The target was a YhcH/YjgK/YiaL family protein from Clostridium, and its partner was an 89-residue helical minibinder.

Target sequence: MIFGNIKSNENISSYPKAIQKAIQYLKENDLVNAVPGRYELDGDNMILQILDVETTERCNLRPEVHETYIDVQFLAKGKELIGCYPDMGDNEVDENLLETRDLIFYKNNENARETHLEMEEGSYAVFYPHDVHIPAIMKDESMVIRKIVIKVKVSTL

Starting binder: GIKPVSEFESAQEYFEAVAEAAENGADEEDVEEFAEDVKDHYGESYLLALLRYLLQNLGDDFADEYEAVFKKFVDEKSFKSVVDNYESQ

The two are predicted to dock like this:
């Protein structure tokens, strides 16, 4: 898991090249007013998703993981918390959608030490398949946020 | 019918009211009114968020005629993206 901000004095040269490309795209492109949708940046190797979503209470959200793709999640506008914890192999599956959506929902795990990433405009987080994440948790109040998810195919790392 | 979006304390409360109306069999004309009201009050971003919310929470109760209604009010690429990818982020 990586947590950063595109406005920081960060040096990303040690990150995998495909992850560097995703972060660089976010630095070079202002997507706050772009048309929401799915766009292919490099065929199915790198997919850009521009989303307008409502944040909500943690209790309304399920932990999730992906197997084929790494998430580079970026907050363009609004406020969001993203819960996360490492997958220790003790999660109970709530819904398995791997074949159709590259997605598993877990039930809440009472043993997990969930950290809440405080996302602000310009923040990004990179979630590998072993990084359980719970996006769209509200901070203080519910709102509609502009978020970007760049899906990076694991096989291209 | 439900009360106008301007009478709710938040967009979240409005989204919850729309979902309840749809579960209780709101017709196409009602859903069109709901979509127009949120778009006029909050804008297209909130309408797309409402569409995503309804798909996530209604399952089989999200009827095909609701889909046709939302298509009238949003960009086609945005609509397709939400319908194909509403489960996760």
């Amino acid at each position: 898991m990586i947590f950063g901000n595109i406005k920081s004095n960060e040096n990303i040269s040690s990150y995998p090249k495909a992850i560097q490309k995703a972060i660089q795209y976010l630095k070079e492109n202002d997507l706050v007013n772009a048309v929401p949708g799915r766009y292919e940046l490099d065929g199915d190797n790198m997919i850009l998703q521009i989303l307008d979503v409502e944040t909500t209470e943690r209790c309304n959200l399920r932990p999730e993981v992906h197997e084929t793709y790494i998430d580079v999640q970026f907050l363009a506008k609004g406020k969001e918390l993203i819960g996360c914890y490492p997958d220790m192999g003790d999660n109970e599956v709530d819904e398995n959608l791997l074949e159709t959506r590259d997605l598993i929902f877990y039930k809440n795990n009472e043993n997990a030490r969930e950290t809440h990433l405080e996302m602000e405009e310009g923040s990004y987080a990179v979630f590998y398949p072993h990084d359980v994440h719970i996006p769209a948790i509200m901070k203080d109040e519910s709102m509609v946020i502009r978020k970007i998810v760049i899906k990076v195919k694991v096989s291209t790392l | 019918g439900i009360k106008p979006v301007s009478e709710f304390e938040s967009a979240q409360e409005y989204f919850e009211a729309v979902a309840e109306a749809a579960e209780n069999g709101a017709d196409e004309e009602d859903v069109e009114e709901f979509a127009e009201d949120v778009k006029d009050h909050y804008g297209e971003s909130y309408l797309l968020a409402l569409l995503r919310y309804l798909l996530q929470n209604l399952g089989d109760d999200f009827a095909d005629e609701y889909e046709a209604v939302f298509k009238k009010f949003v960009d086609e690429k945005s609509f397709k993206s939400v319908v194909d990818n509403y489960e996760s982020q």

The site spanned several target strands and their adjoining loops. The binder's first helix lay against target Glu54 and Ser142, its third against Asp52, Val53 and Val144, and its fifth against Pro36 and Gly37, while its tail reached Arg101, Leu103 and Phe105. Every structure and outcome here was computed, not measured in an assay. Each step modified the binder in the best design so far, and only improvements were carried forward.

## Step 1: Positions 4, 84 and 87

The Pro4→Arg + Asp84→Glu + Glu87→Asp variant was predicted to bind more strongly than the starting design, and was kept. The shorter Asp87 preserved the salt bridge to target Arg101, while positions 4 and 84 had little or no contact. Elsewhere, binder Ala11 gained packing on target Met143 and binder Gln12 a hydrogen bond to target Thr56. No single replacement could be credited.

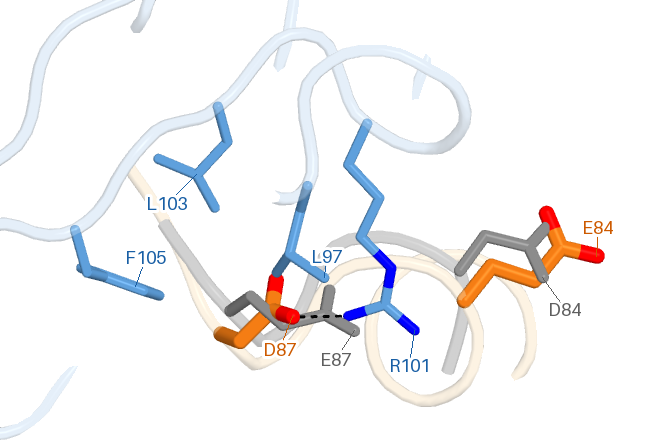
Glu87→Asp and Asp84→Glu near target Arg101 and Phe105, with old side chains gray, new ones orange and target residues blue. Here and below, any dashes link polar atoms that lie close in one sampled model; a bond that most other predictions lack is treated as absent in the text.

## Step 2: Positions 49, 77 and 81

With Ala49→Gly + Lys77→Glu + Ser81→Gly, the binder was predicted to hold the target far less firmly, and no reliable pose emerged. Ala49 had packed on target Val53 and Val144, Lys77 had hydrogen-bonded to the target's Arg38 backbone, and Ser81 had rested on target Gly37. Losing the Ala49 methyl group may have contributed.

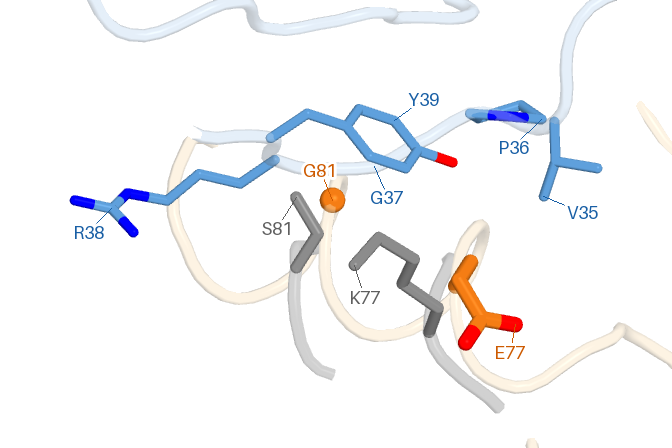
Lys77→Glu and Ser81→Gly beside target Val35 to Tyr39.

## Step 3: Positions 12, 77 and 87

Introducing Gln12→His + Lys77→Glu + Asp87→Lys was a large setback for predicted binding, leaving the complex uncertain. Gln12 had hydrogen-bonded to target Thr56. Lysine at 87 put a positive charge where an acid had paired with target Arg101, a plausible source of repulsion.

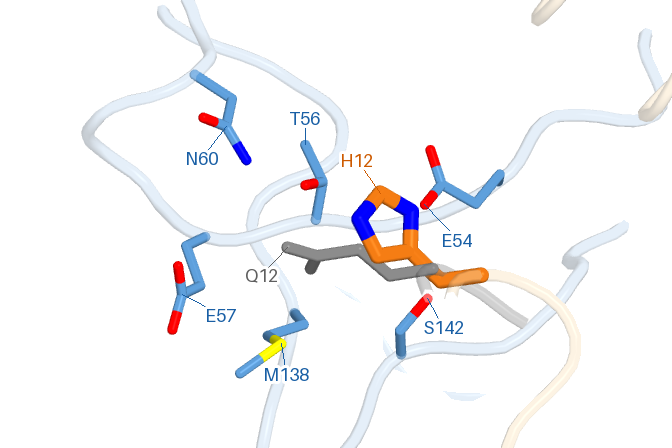
Gln12→His, laid onto the earlier pose, near target Glu54 and Thr56.

## Step 4: Positions 49, 75 and 88

The Ala49→Ile + Asp75→Lys + Ser88→Asn change badly hurt computed binding, with no dependable placement. Asp75 had touched target Val35, and Ser88 target Leu103. Branched isoleucine may have been too bulky for the space alanine filled against target Val53 and Val144.

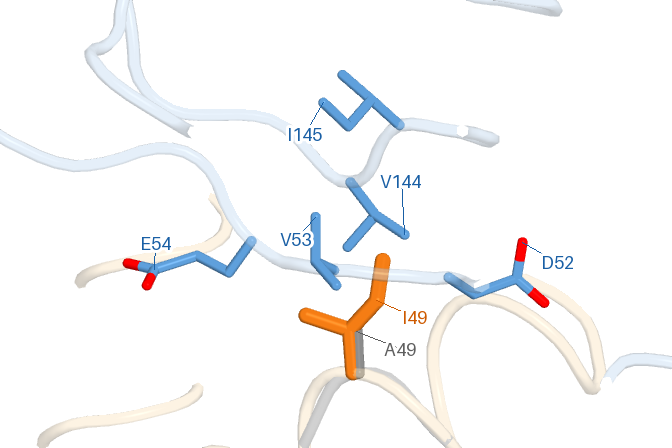
Ala49→Ile, laid onto the earlier pose, near target Val53 and Val144.

## Step 5: Positions 77 and 89

For Lys77→Glu + Gln89→Asn, predicted affinity fell sharply and the pose became unreliable. The terminal Gln89 had packed on target Val53 and Pro135 and hydrogen-bonded to Lys147. Asparagine carries the same amide but may have lacked the reach.

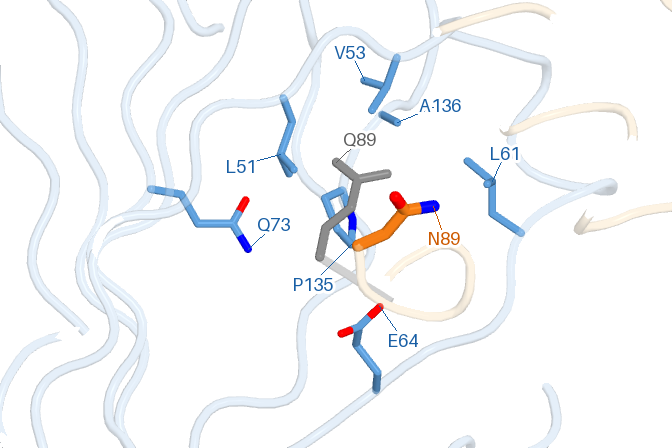
Gln89→Asn, laid onto the earlier pose, near target Val53, Glu64 and Pro135.

## Step 6: Positions 11, 46 and 84

The Ala11→Pro + Tyr46→Phe + Glu84→Trp variant was expected to bind much more weakly, and could not be placed with confidence. Ala11 had packed on target Met143 and Tyr46 on target Val144, whereas Glu84 was peripheral. Proline, which lacks a backbone NH, may have distorted the first helix.

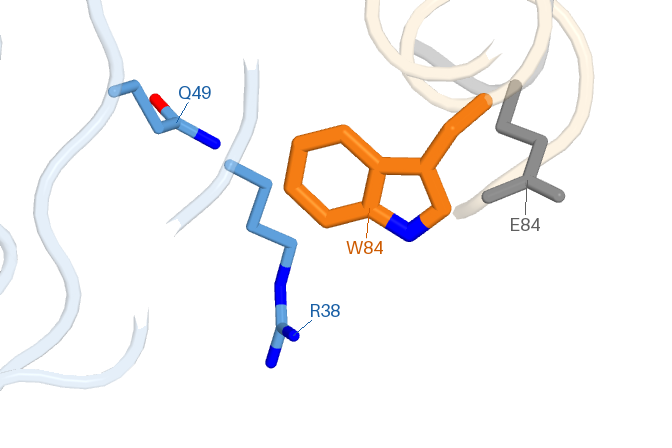
Glu84→Trp, laid onto the earlier pose, near target Arg38 and Gln49.

## Step 7: Positions 46, 48 and 85

With Tyr46→Trp + Leu48→Phe + Asn85→His, the modelled hold on the target was far weaker. Trp46 and Phe48 retained the packing on target Val144 and Pro36, and His85 reached target Arg38. However, binder Ala11 and Gln12 lost contacts with target Met143 and Ser142, suggesting that the added bulk disturbed the first helix's fit.

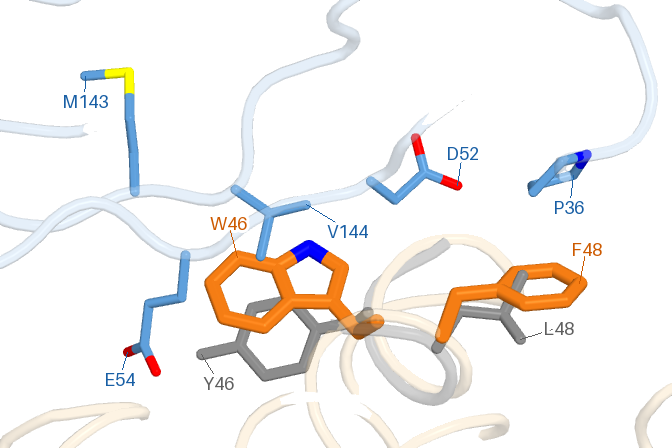
Leu48→Phe and Tyr46→Trp near target Pro36 and Val144.

## Step 8: Positions 45, 77 and 88

Ser45→Ala + Lys77→Met + Ser88→Asn was a major setback for predicted binding, yielding no trustworthy complex. Alanine could not supply the hydrogen bond from Ser45 to target Asp52, a possible cause, although the contacts of Lys77 and Ser88 were also at stake.

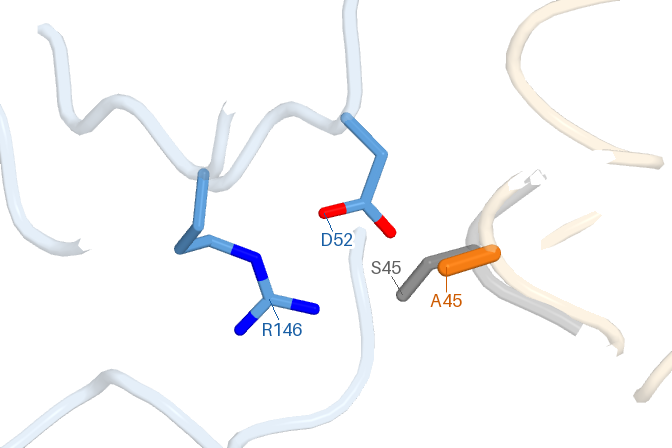
Ser45→Ala near target Asp52 and Arg146.

## Step 9: Positions 12, 48 and 78

The Gln12→His + Leu48→Tyr + Ser78→Ala change helped predicted binding and was retained. His12 hydrogen-bonded to target Glu54 in place of Thr56. Tyr48 covered target Asp52 as well as Pro36, and Ala78 still packed on Pro36 despite losing serine's hydrogen bond. Histidine can donate to a carboxylate and aromatic rings pack well on proline, so either could have helped.

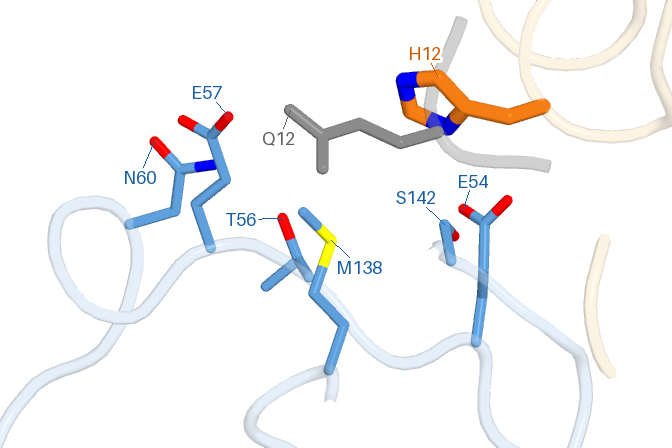
Gln12→His near target Glu54, Thr56 and Asn60.

## Step 10: Positions 46, 77 and 78

For Tyr46→Glu + Lys77→Arg + Ala78→Val, computed affinity dropped steeply. Arg77 and Val78 kept their predecessors' contacts with target Tyr39 and Pro36, but Glu46 no longer packed on target Val144. A carboxylate was probably a poor substitute for a ring on this nonpolar surface.

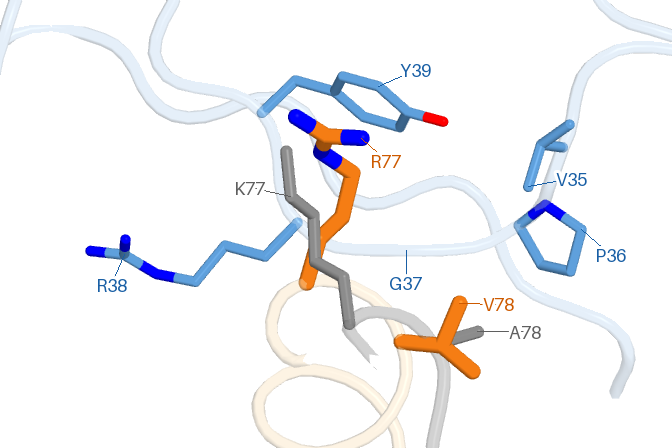
Lys77→Arg and Ala78→Val near target Pro36 and Tyr39.

## Step 11: Positions 52, 78 and 89

The Arg52→Pro + Ala78→His + Gln89→Arg variant had much weaker predicted binding and no well-supported pose. Arg52 had packed on target Val53, and Gln89 had hydrogen-bonded to target Lys147. Proline may have broken the third helix, and histidine may have crowded target Pro36.

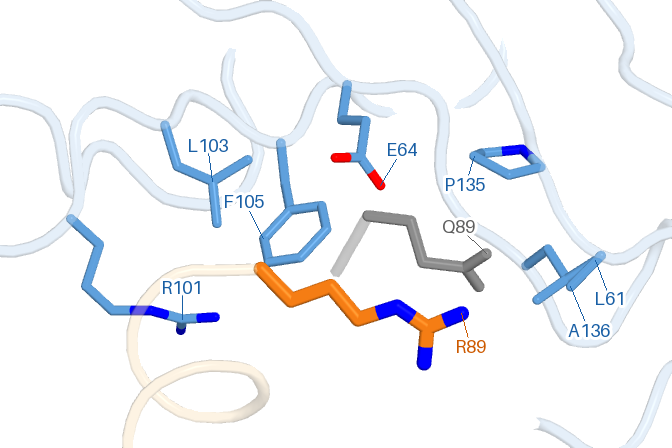
Gln89→Arg, laid onto the earlier pose, near target Glu64, Arg101 and Pro135.

## Step 12: Positions 48 and 52

With Tyr48→His + Arg52→Thr, the binder was predicted to hold far less firmly, and its position was unresolved. Both side chains became shorter, possibly reducing the coverage of target Pro36, Asp52 and Val53.

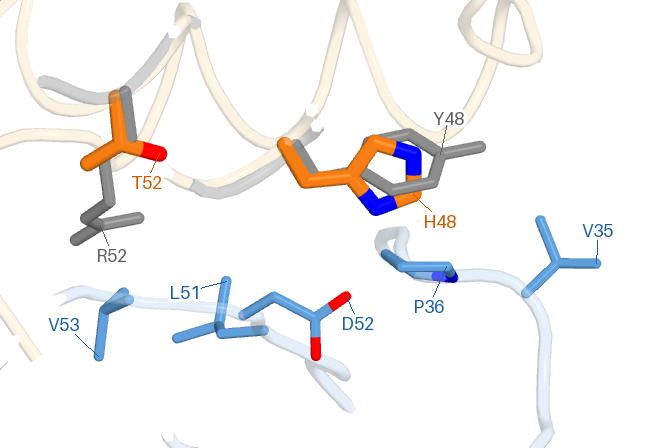
Tyr48→His and Arg52→Thr near target Pro36, Asp52 and Val53.

## Step 13: Positions 49, 87 and 88

Ala49→Arg + Asp87→Lys + Ser88→Thr was a severe setback for modelled binding, with no convincing arrangement. Arginine probably overfilled alanine's place against target Asp52 and Val144. Lysine again replaced the acid paired with target Arg101, to which binder Ser88 had also been hydrogen-bonded.

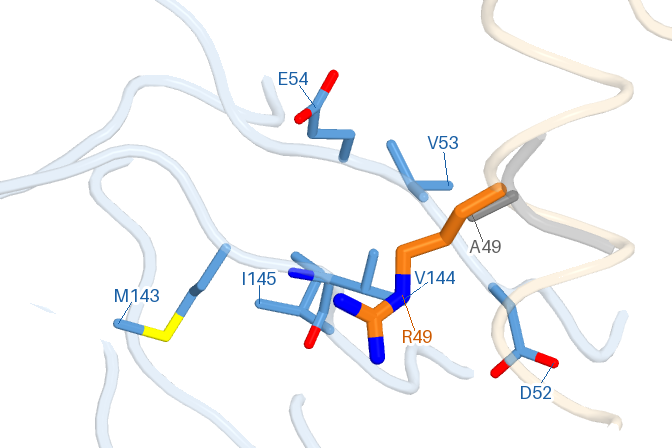
Ala49→Arg, laid onto the earlier pose, near target Asp52 and Val144.

## Step 14: Positions 7 and 42

The Glu7→Gly + Tyr42→Lys change improved predicted binding and was carried forward. Neither position made lasting contact before or after, so local contacts did not explain the gain. The pose shifted: binder Ala11 gained a backbone hydrogen bond with target Ser142 and packing on Met143, while binder Asp75, Ser81 and Asp87 lost some packing.

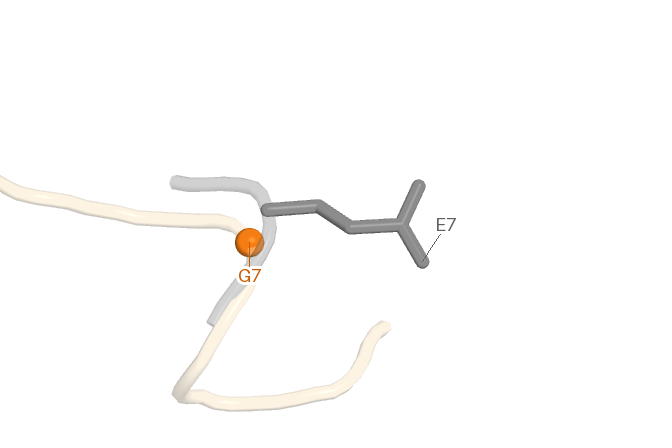
Glu7→Gly, with the old binder laid onto the new pose and no target residue close enough to draw.

## Step 15: Positions 30 and 49

For Asp30→Glu + Ala49→Gly, predicted affinity decreased. Position 30 stayed off the interface. Ala49 had packed on target Asp52, Val53 and Val144, whereas glycine only grazed Asp52 and Val144, making the missing methyl group the likelier cause.

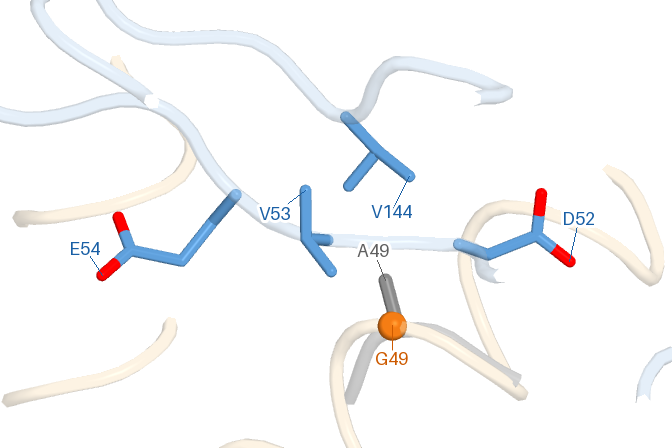
Ala49→Gly near target Asp52, Val53 and Val144.

## Step 16: Positions 45 and 49

The Ser45→Arg + Ala49→His variant was computed to bind far more weakly and lacked a credible pose. Although arginine could in principle pair with target Asp52, serine's hydrogen-bond partner, both replacements probably added too much bulk where the third helix met the target.

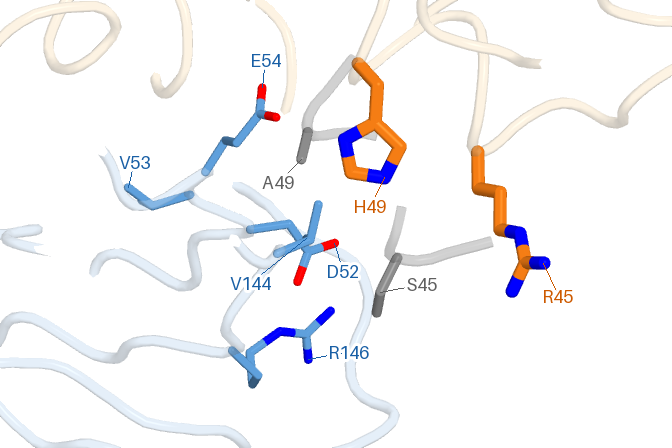
Ala49→His and Ser45→Arg near target Asp52, Val144 and Arg146.

## Step 17: Positions 52 and 85

With Arg52→Asp + Asn85→Asp, the predicted hold was much weaker. In a different pose, the previously marginal position 85 formed a salt bridge with target Arg38 and a hydrogen bond to Gln49, but binder position 52 lost its packing on target Val53. The new polar contacts apparently did not compensate.

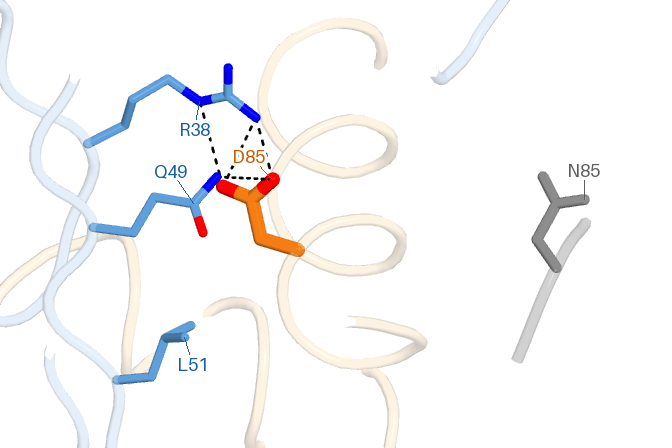
Asn85→Asp near target Arg38 and Gln49, with the old binder laid onto the new pose.

## Step 18: Positions 77 and 81

Lys77→Glu + Ser81→Gly was an improvement for predicted binding, and was kept. Lys77 had by then lost steady contact, whereas Glu77 packed on target Val35. Position 81 remained marginal, and binder Asn85 gained packing on target Gly37, perhaps through a closer approach. The same pair had fared badly in step 2, implicating Ala49→Gly or the earlier background.

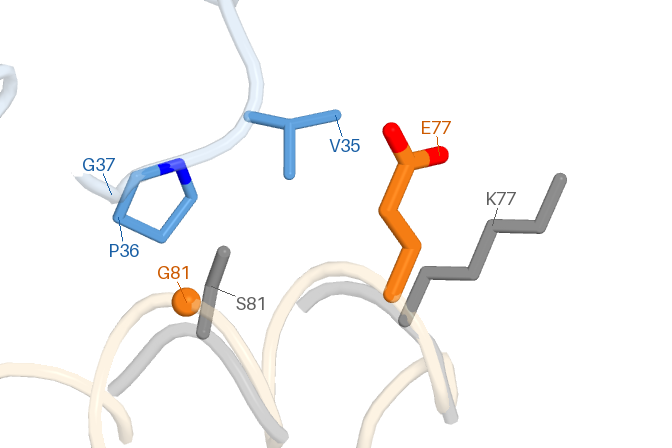
Ser81→Gly and Lys77→Glu beside target Val35, Pro36 and Gly37.

## What the target wants from a binder

The best design combined steps 1, 9, 14 and 18. It had a confidently modelled interface and was predicted to bind far better than the start.

Final binder: GIKRVSGFESAHEYFEAVAEAAENGADEEDVEEFAEDVKDHKGESYLYALLRYLLQNLGDDFADEYEAVFKKFVDEEAFKGVVENYDSQ

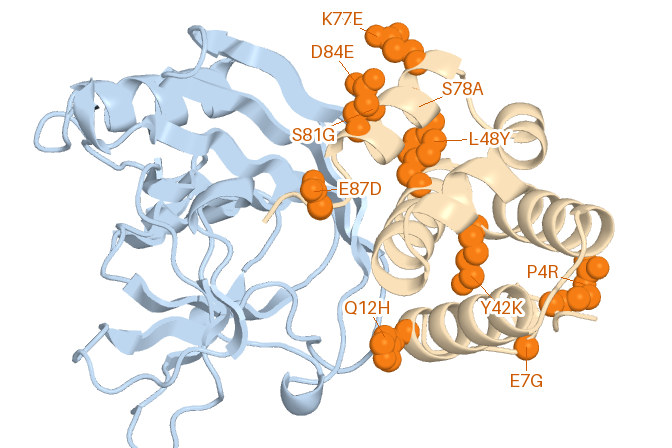
The final complex, with the target pale blue, the binder pale orange and side chains that differ from the start as orange spheres.

Because replacements came in groups, preferences at individual positions remain inferences. The predictions favored a close-fitting third helix: Ser45 hydrogen-bonding to target Asp52, a small Ala49 against target Val53 and Val144, tyrosines at 46 and 48 covering target Val144 and Pro36, and a long Arg52 on target Val53.

In the first helix, they favored Ala11 against target Ser142 and Met143, and a hydrogen-bonding His12 near target Glu54 and Asn60. The fifth helix suited a small residue at 78 against target Pro36 and, in the final pose, Glu77 with Gly81. In the tail, they favored an acid at 87 near target Arg101, though only its backbone bonded there in the end, and Gln89, finally hydrogen-bonded to target Glu64.

The predictions argued against glycine or bulky residues at binder position 49, shorter side chains at 52, an acid at 46, lysine at 87 and proline in the contacting helices.